The target is a bacterial DUF6794 domain-containing protein.

Target sequence: MVDWNYPRTVDQAVERLISDLSLKDRVYVANLAREDLYLIHISLRSHIGQELGLWSGNKDLIESCRVMSGSPELRADQCPAVILEALWKKLRETHTLREVENKGFRQCGQ

Starting nanobody, numbered sequentially along the chain: QVQLQESGGGLVQPGGSLRLSCAASGLTSLFSVVGWFRQAPGKEREFVAMILPKYGSTDYADSVKGRFTISRDNGKNTVYLQMDSLKPEDTAVYYCAAIDYPPRGAGRPSAYDSWGQGTQVTVSS

This is the structural model for those sequences.
């Protein structure tokens, strides 16, 4: 049975992951260049698959990943990359070092 | 504060095995890296192996692939380097190193913030 607490969309998954990251973790991810995203993928792939139910039949989240990526045949094991890129893009809007250093208290880009 | 303590070095014959341990404390990041480096007399420190201890991902220098294995305990406080099929050219002081938020290129010594004191490995023919 799918865990009632699993997120069902990529946006929900990203919000769940952000809530589990420290501010320092968020700033680190936000300031990675695209070519360095593999660092968070190799660190987090199995954790995300397990915690978000991708290995346990979270078909709604898998379908959300397919829609977002435009890849209707995307497998569950490819979904962490879609989710992590979305996480990275979200955090870049709100936690970049350029704005955080200068303003200290600036809220994430509302 | 990150603190690192190596152990397990010693004298061994060629073809023998040793297991090094690195007791690591104070790592807080989900992205932290623990690495092993070695330094032979008159040479620069060189990368041997690294592990991301939270989730177990590893990488190795080409010179040790298939002979050395980096691993962690279930508590994730200790990182091990199992060294098999040792050769005289493996003789060096071995250092454990760590970084909480790795930059690209975490195989370089300059990427690491914290270092152990080193443990001597001697492979004598």
């Amino acid at each position: 049975m799918v865990d009632w607490n699993y997120p069902r969309t990529v946006d929900q998954a990203v919000e769940r992951l952000i809530s589990d990251l420290s501010l320092k973790d968020r700033v680190y991810v936000a300031n990675l260049a695209r070519e360095d995203l593999y660092l968070i993928h190799i660190s987090l792939r199995s954790h995300i698959g397990q915690e978000l139910g991708l290995w346990s039949g979270n078909k709604d989240l898998i379908e959300s990943c397919r829609v977002m990526s435009g890849s209707p045949e995307l497998r569950a094991d490819q979904c962490p990359a879609v989710i992590l890129e979305a996480l990275w893009k979200k955090l870049r809007e709100t936690h970049t070092l350029r704005e955080v250093e200068n303003k200290g208290f600036r809220q994430c880009g509302q | 504060q990150v603190q690192l303590q190596e152990s397990g070095g010693g004298l061994v014959q060629p073809g023998g095995s040793l297991r090094l341990s690195c007791a690591a404390s104070g790592l807080t990041s989900l992205f932290s890296v623990v690495g092993w480096f070695r330094q032979a007399p008159g040479k620069e420190r060189e990368f041997v192996a690294m592990i991301l201890p939270k989730y177990g991902s590893t990488d190795y220098a080409d010179s040790v692939k298939g002979r050395f294995t980096i691993s962690r305990d279930n508590g994730k406080n200790t990182v091990y380097l199992q060294m098999d099929s040792l050769k005289p050219e493996d003789t060096a002081v071995y250092y454990c190193a760590a970084i909480d938020y790795p930059p690209r290129g975490a195989g370089r010594p300059s990427a690491y913030d914290s270092w152990g004191q080193g443990t001597q490995v001697t492979v004598s023919s």

All structures and binding effects here are predictions from modelled interfaces, not measurements.

Q: The starting nanobody is the reference, the best design so far. Its CDR3 residue Tyr101 packs against target Lys24, Asp25 and Tyr28 and hydrogen-bonds to Asp25. True or false: with p.Tyr101Phe, predicted binding falls below the reference.

A: True, and by a wide margin. The mutant has no reliable pose. Phenylalanine keeps the ring but lacks the hydroxyl, suggesting that the bond to Asp25 matters in this design.

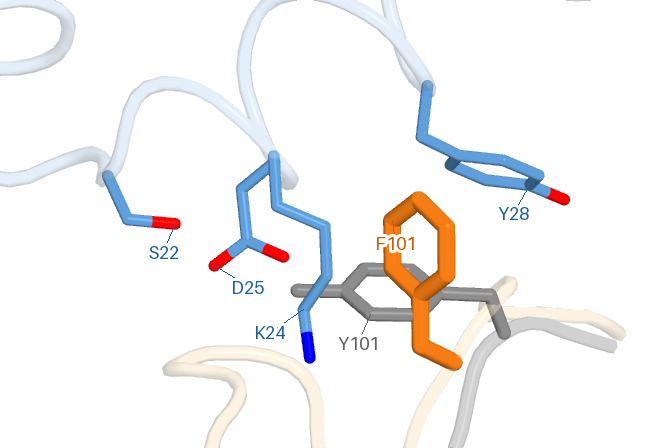
The p.Tyr101Phe site by target Lys24, Asp25 and Tyr28, with the old side chain gray, the new one orange and target residues blue. Here and below, any dashes link polar atoms that lie close in one sampled model; the discussion ignores those that don't recur across predictions.

Q: Binder Leu30 (CDR1) grazes target Leu21, Asp25 and Ser43, while Tyr55 (CDR2) rests on target Ser43, Leu44 and His47. Determine whether combining p.Leu30Asn, p.Tyr55Asn and p.Tyr101Thr retains, exceeds or falls short of the reference's predicted binding.

A: It falls far short, with no dependable placement. Smaller polar side chains probably give up too much packing, though no single replacement can be blamed.

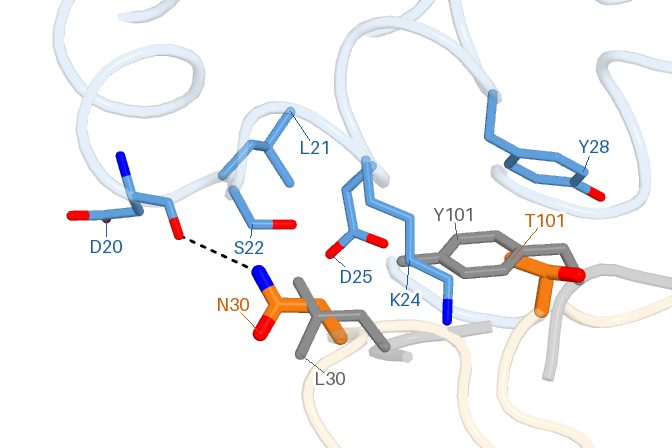
Replacements p.Tyr101Thr and p.Leu30Asn near target Leu21, Lys24, Asp25 and Tyr28.

Q: If p.Tyr101Gly were made at the position facing target Lys24, Asp25 and Tyr28, would predicted binding suffer?

A: Yes, severely. No convincing complex emerges. Glycine removes both ring and hydroxyl, and may also loosen the loop.

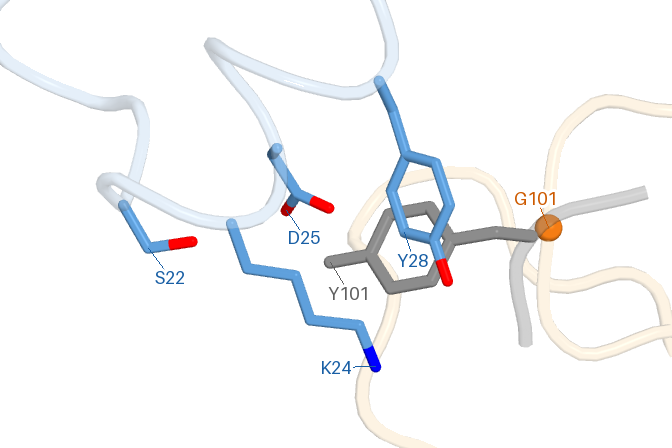
Replacement p.Tyr101Gly beside target Lys24, Asp25 and Tyr28.

Q: What is the expected binding outcome of p.Leu30Ile, where the leucine only brushes target Leu21, Asp25 and Ser43?

A: Probably improved binding. Ile30 packs against Leu21, its differently branched shape apparently suiting this nonpolar neighbour. The mutant becomes the reference.

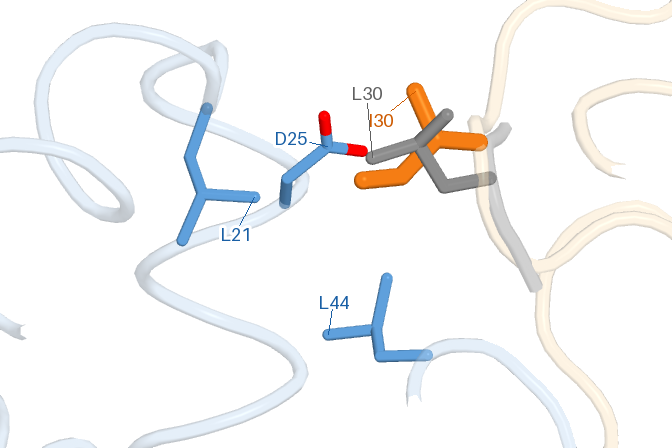
Replacement p.Leu30Ile with target Leu21, Asp25 and Leu44.

Q: Binder Ser57 (CDR2) hydrogen-bonds to the backbone of target Ile42. For predicted binding, is p.Ser57Val an upgrade or a downgrade?

A: Neither; it is a sideways move. Valine loses the bond and only skims Ile42, so that bond seems dispensable. The reference keeps serine.

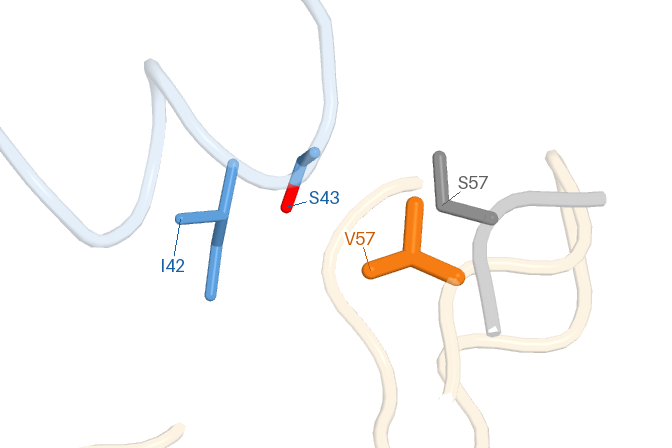
Replacement p.Ser57Val next to target Ile42 and Ser43.

Q: In the reference, binder Tyr55 lies against target Leu44 and His47. Does p.Tyr55Phe help or hurt predicted binding?

A: It hurts. Phe55 keeps both partners and adds target Ser43, so the contacts do not explain the decline. Tyrosine stays.

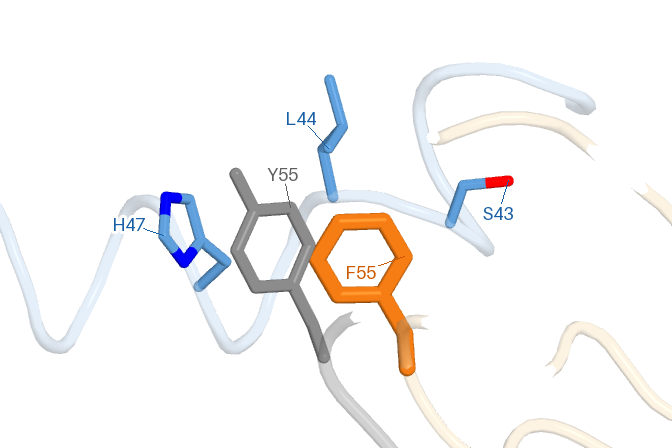
Replacement p.Tyr55Phe against target Ser43, Leu44 and His47.

Q: With Ile30 in place, binder Tyr101 still meets target Lys24 and Tyr28 and bonds to Asp25. True or false: adding p.Tyr101Phe leaves predicted binding below the reference.

A: True, far below. Again the pose is uncertain, so Ile30 apparently cannot make up for the missing hydroxyl.

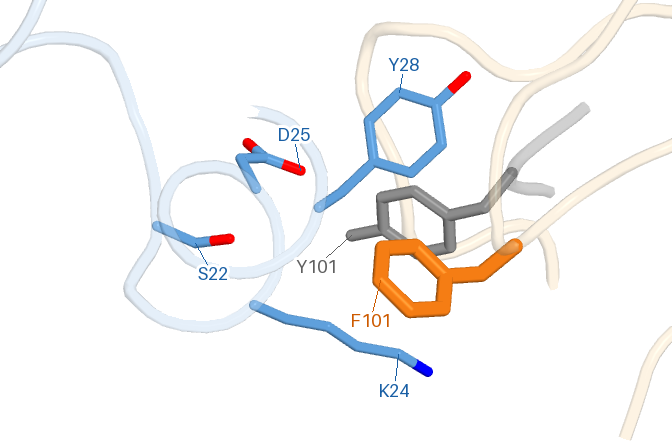
The p.Tyr101Phe mutant laid onto the earlier design's pose, with target Lys24, Asp25 and Tyr28.

Q: Binder Phe31 (CDR1) nestles among target Asp25, Tyr28, Val29, Ile40 and Leu44, Tyr101 bonds to Asp25, and the backbone of Gly105 (CDR3) hydrogen-bonds to target Tyr38. Determine whether p.Phe31Tyr, p.Tyr101Lys and p.Gly105Ser together retain, exceed or fall short of the reference's predicted binding.

A: They fall far short, leaving no trustworthy pose. A hydroxyl in a largely nonpolar pocket, a positive charge near target Lys24 or a less flexible loop could each contribute.

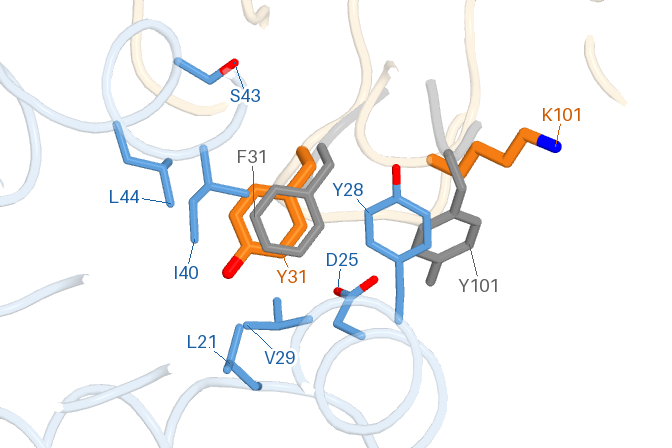
Replacements p.Phe31Tyr and p.Tyr101Lys among target Asp25, Tyr28, Val29, Ile40 and Leu44.

Q: Binder Tyr55 contacts target Leu44 and His47, Tyr101 contacts Lys24, Asp25 and Tyr28, and Pro102 (CDR3) makes a backbone hydrogen bond with Tyr28. If p.Tyr55Phe, p.Tyr101Phe and p.Pro102Phe were made together, would predicted binding suffer?

A: No, it would improve, and all three enter the reference. Phe102 keeps the backbone bond and adds packing on target Leu39 and Ile42. Phe55 covers target Ser43, Leu44 and His47, while Phe101 retains Lys24 and Tyr28 but releases Asp25. CDR1 gains hydrogen bonds: binder Thr28 to target Lys24, and binder Ser29 and the Ile30 backbone to target Asp25.

Phe55 and Phe101 each did worse alone, so Phe102 plausibly compensates or changes their setting, although it is not tested alone. With CDR1 now bonding to Asp25, the hydroxyl at 101 may no longer be needed.

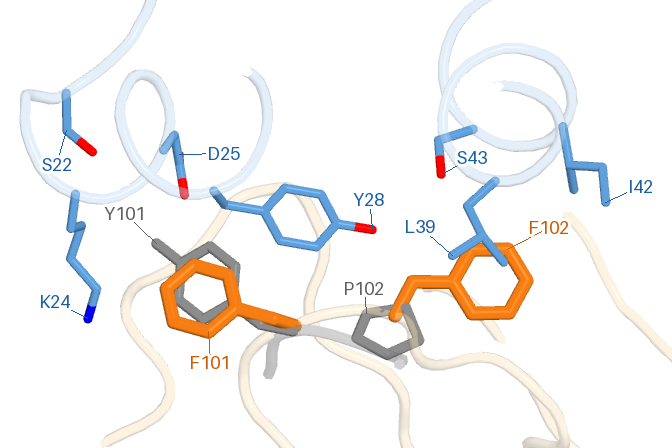
Replacements p.Tyr101Phe and p.Pro102Phe with target Lys24, Asp25, Tyr28, Leu39 and Ile42.

Q: Binder Phe101 sits against target Lys24 and Tyr28. What is the expected binding outcome of p.Phe101Gly?

A: Probably much diminished binding, as the mutant finds no credible pose. Even where the hydroxyl can be spared, the ring appears necessary.

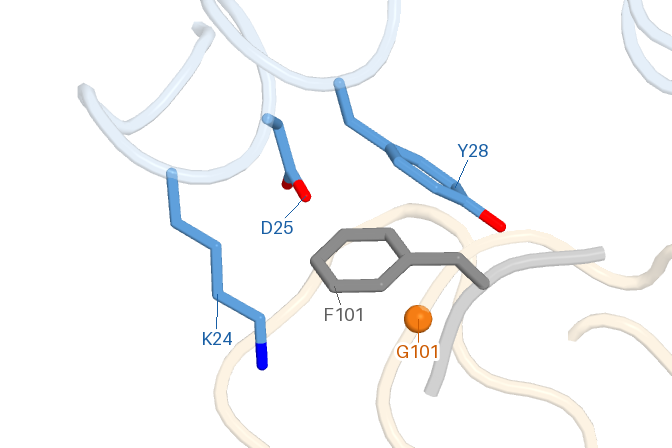
Replacement p.Phe101Gly near target Lys24, Asp25 and Tyr28.

Q: Binder Phe102 covers target Leu39 and Ile42, and its backbone bonds to Tyr28. For predicted binding, is p.Phe102Leu an upgrade or a downgrade?

A: A downgrade. Leucine keeps the same partners, but its smaller side chain may cover this hydrophobic patch less fully.

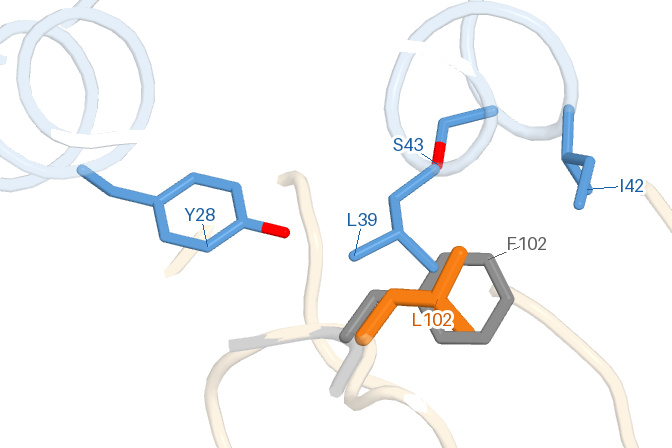
Replacement p.Phe102Leu with target Tyr28, Leu39 and Ile42.

Q: Binder Ser57 now makes only slight contact with target Ile42. Does p.Ser57Met help or hurt predicted binding?

A: It hurts. Methionine packs on Ile42, but binder Phe31 loses touch with target Ser43. The longer side chain may nudge the binder out of place, which the compact valine apparently avoided.

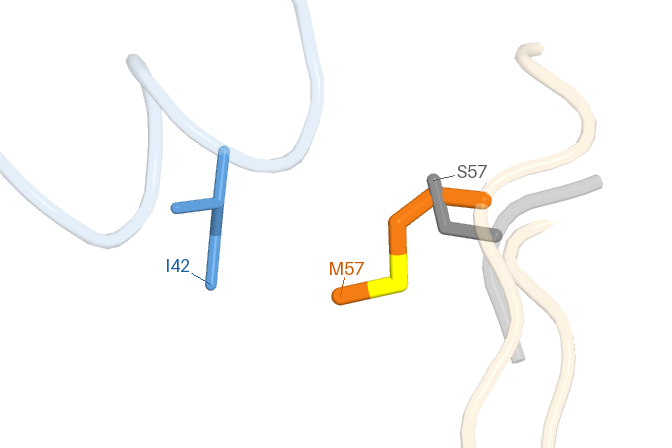
Replacement p.Ser57Met beside target Ile42.

Q: Binder Phe31 touches target Asp25, Tyr28, Val29, Ile40, Ser43 and Leu44; Phe55 touches Ser43, Leu44 and His47; and Phe101 touches Lys24 and Tyr28. True or false: with p.Phe31Leu, p.Phe55Tyr and p.Phe101Asp, predicted binding falls below the reference.

A: True, it drops sharply and no clear pose remains. Losing two rings and placing an acid near target Asp25 are plausible causes, but the replacements cannot be separated.

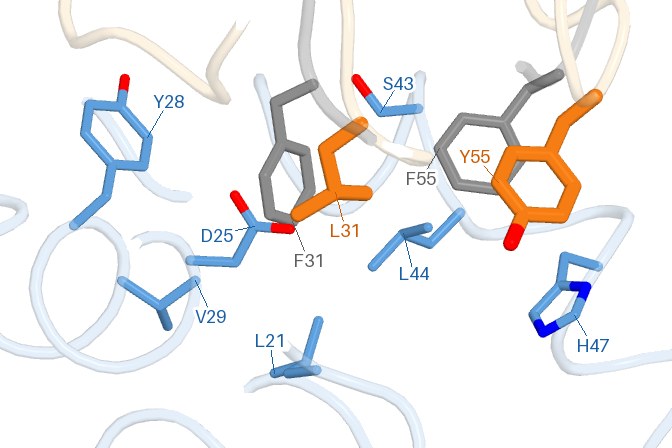
Replacements p.Phe31Leu and p.Phe55Tyr near target Tyr28, Val29, Ser43, Leu44 and His47.

Q: Binder Arg104 (CDR3) forms a salt bridge with target Asp36. Determine whether p.Arg104Asp retains, exceeds or falls short of the reference's predicted binding.

A: It falls far short, without a reliable pose. The salt bridge is no longer possible, and target Glu35 and Asp36 probably repel the new acid.

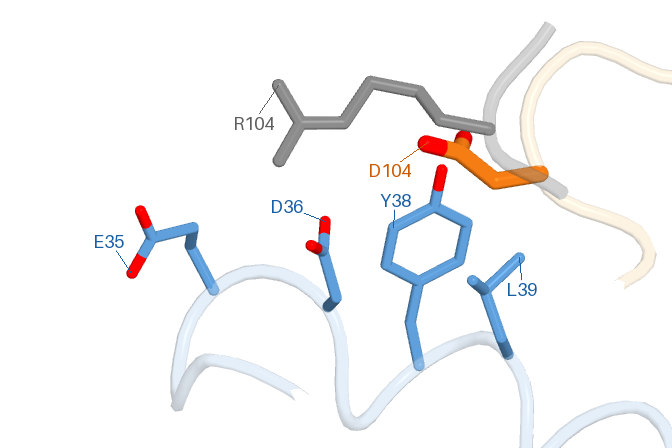
The p.Arg104Asp mutant laid onto the earlier design's pose, with target Glu35, Asp36, Tyr38 and Leu39.

Q: If p.Phe102Trp were made, at the residue bonding to target Tyr28 and packing on Leu39 and Ile42, would predicted binding suffer?

A: Yes, greatly, and the mutant cannot be placed with confidence. Tryptophan is probably too bulky. Together with the leucine result, this suggests a site sized for phenylalanine.

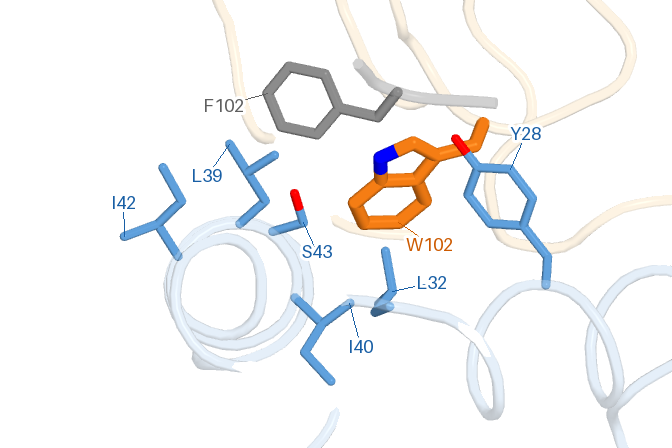
Replacement p.Phe102Trp among target Tyr28, Leu32, Leu39, Ile40 and Ile42.

Q: What is the expected binding outcome of p.Arg104Tyr, at the residue paired with target Asp36?

A: Probably far weaker binding, with no convincing complex. Tyrosine is large and can hydrogen-bond but is neutral, so the positive charge seems to be what counts.

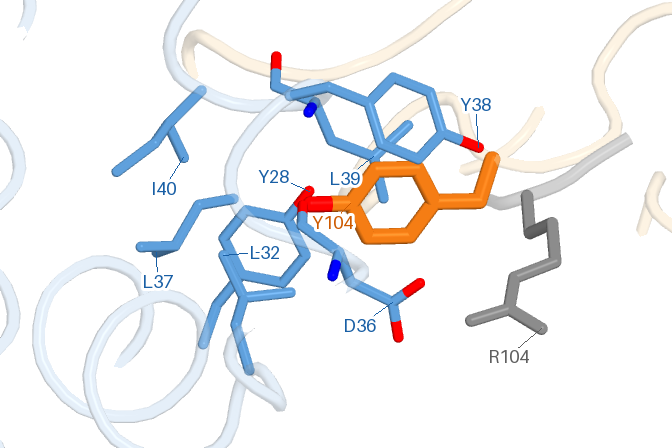
The p.Arg104Tyr mutant laid onto the earlier design's pose, with target Asp36, Tyr38 and Leu39.

Q: Binder Asp100 (CDR3) forms a salt bridge with target Lys24. For predicted binding, is p.Asp100Glu an upgrade or a downgrade?

A: An upgrade, and the mutant becomes the reference. Glu100 keeps the bridge, while binder Phe55 loses contact with target Ser43. No new contact explains the gain, though the extra methylene may let the charges meet more comfortably.

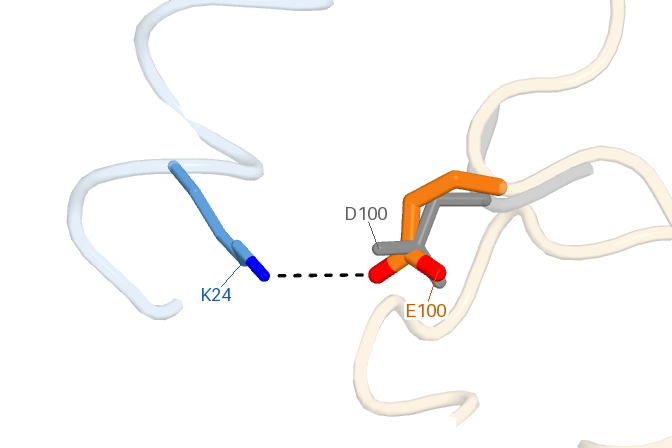
Replacement p.Asp100Glu facing target Lys24.

The best design overall carries p.Leu30Ile, p.Tyr55Phe, p.Asp100Glu, p.Tyr101Phe and p.Pro102Phe. It has a confidently modelled interface and is predicted to bind far better than the starting nanobody.

Final sequence: QVQLQESGGGLVQPGGSLRLSCAASGLTSIFSVVGWFRQAPGKEREFVAMILPKFGSTDYADSVKGRFTISRDNGKNTVYLQMDSLKPEDTAVYYCAAIEFFPRGAGRPSAYDSWGQGTQVTVSS

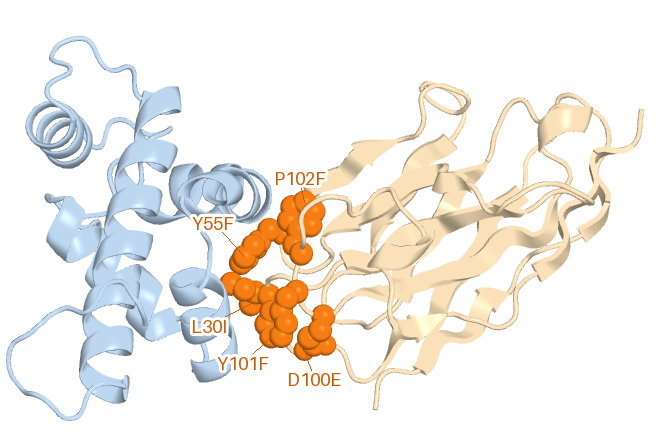
The whole final complex, with the target pale blue, the binder pale orange and side chains that differ from the start as orange spheres.

Against this target, the predictions favor aromatic packing supported by complementary charges. Binder Phe31 sits among target Tyr28, Val29, Ile40 and Leu44, though it was never varied alone. Position 101 needs a ring against target Lys24 and Tyr28, and 102 prefers phenylalanine over target Leu39 and Ile42. Isoleucine at 30 suits target Leu21, and an aromatic residue at 55 covers target Leu44 and His47.

The favored charges are arginine at 104 for target Asp36 and glutamate at 100 for target Lys24. Target Asp25 appears to need a hydrogen-bond partner, either binder Tyr101 or the CDR1 residues Ser29 and Ile30.

The predictions argue against glycine at 101, leucine or tryptophan at 102, a long side chain at 57 and losing the positive charge at 104. They support phenylalanine at 55 and 101 only in combination with Phe102, so replacements that fare badly alone can still belong in a better design.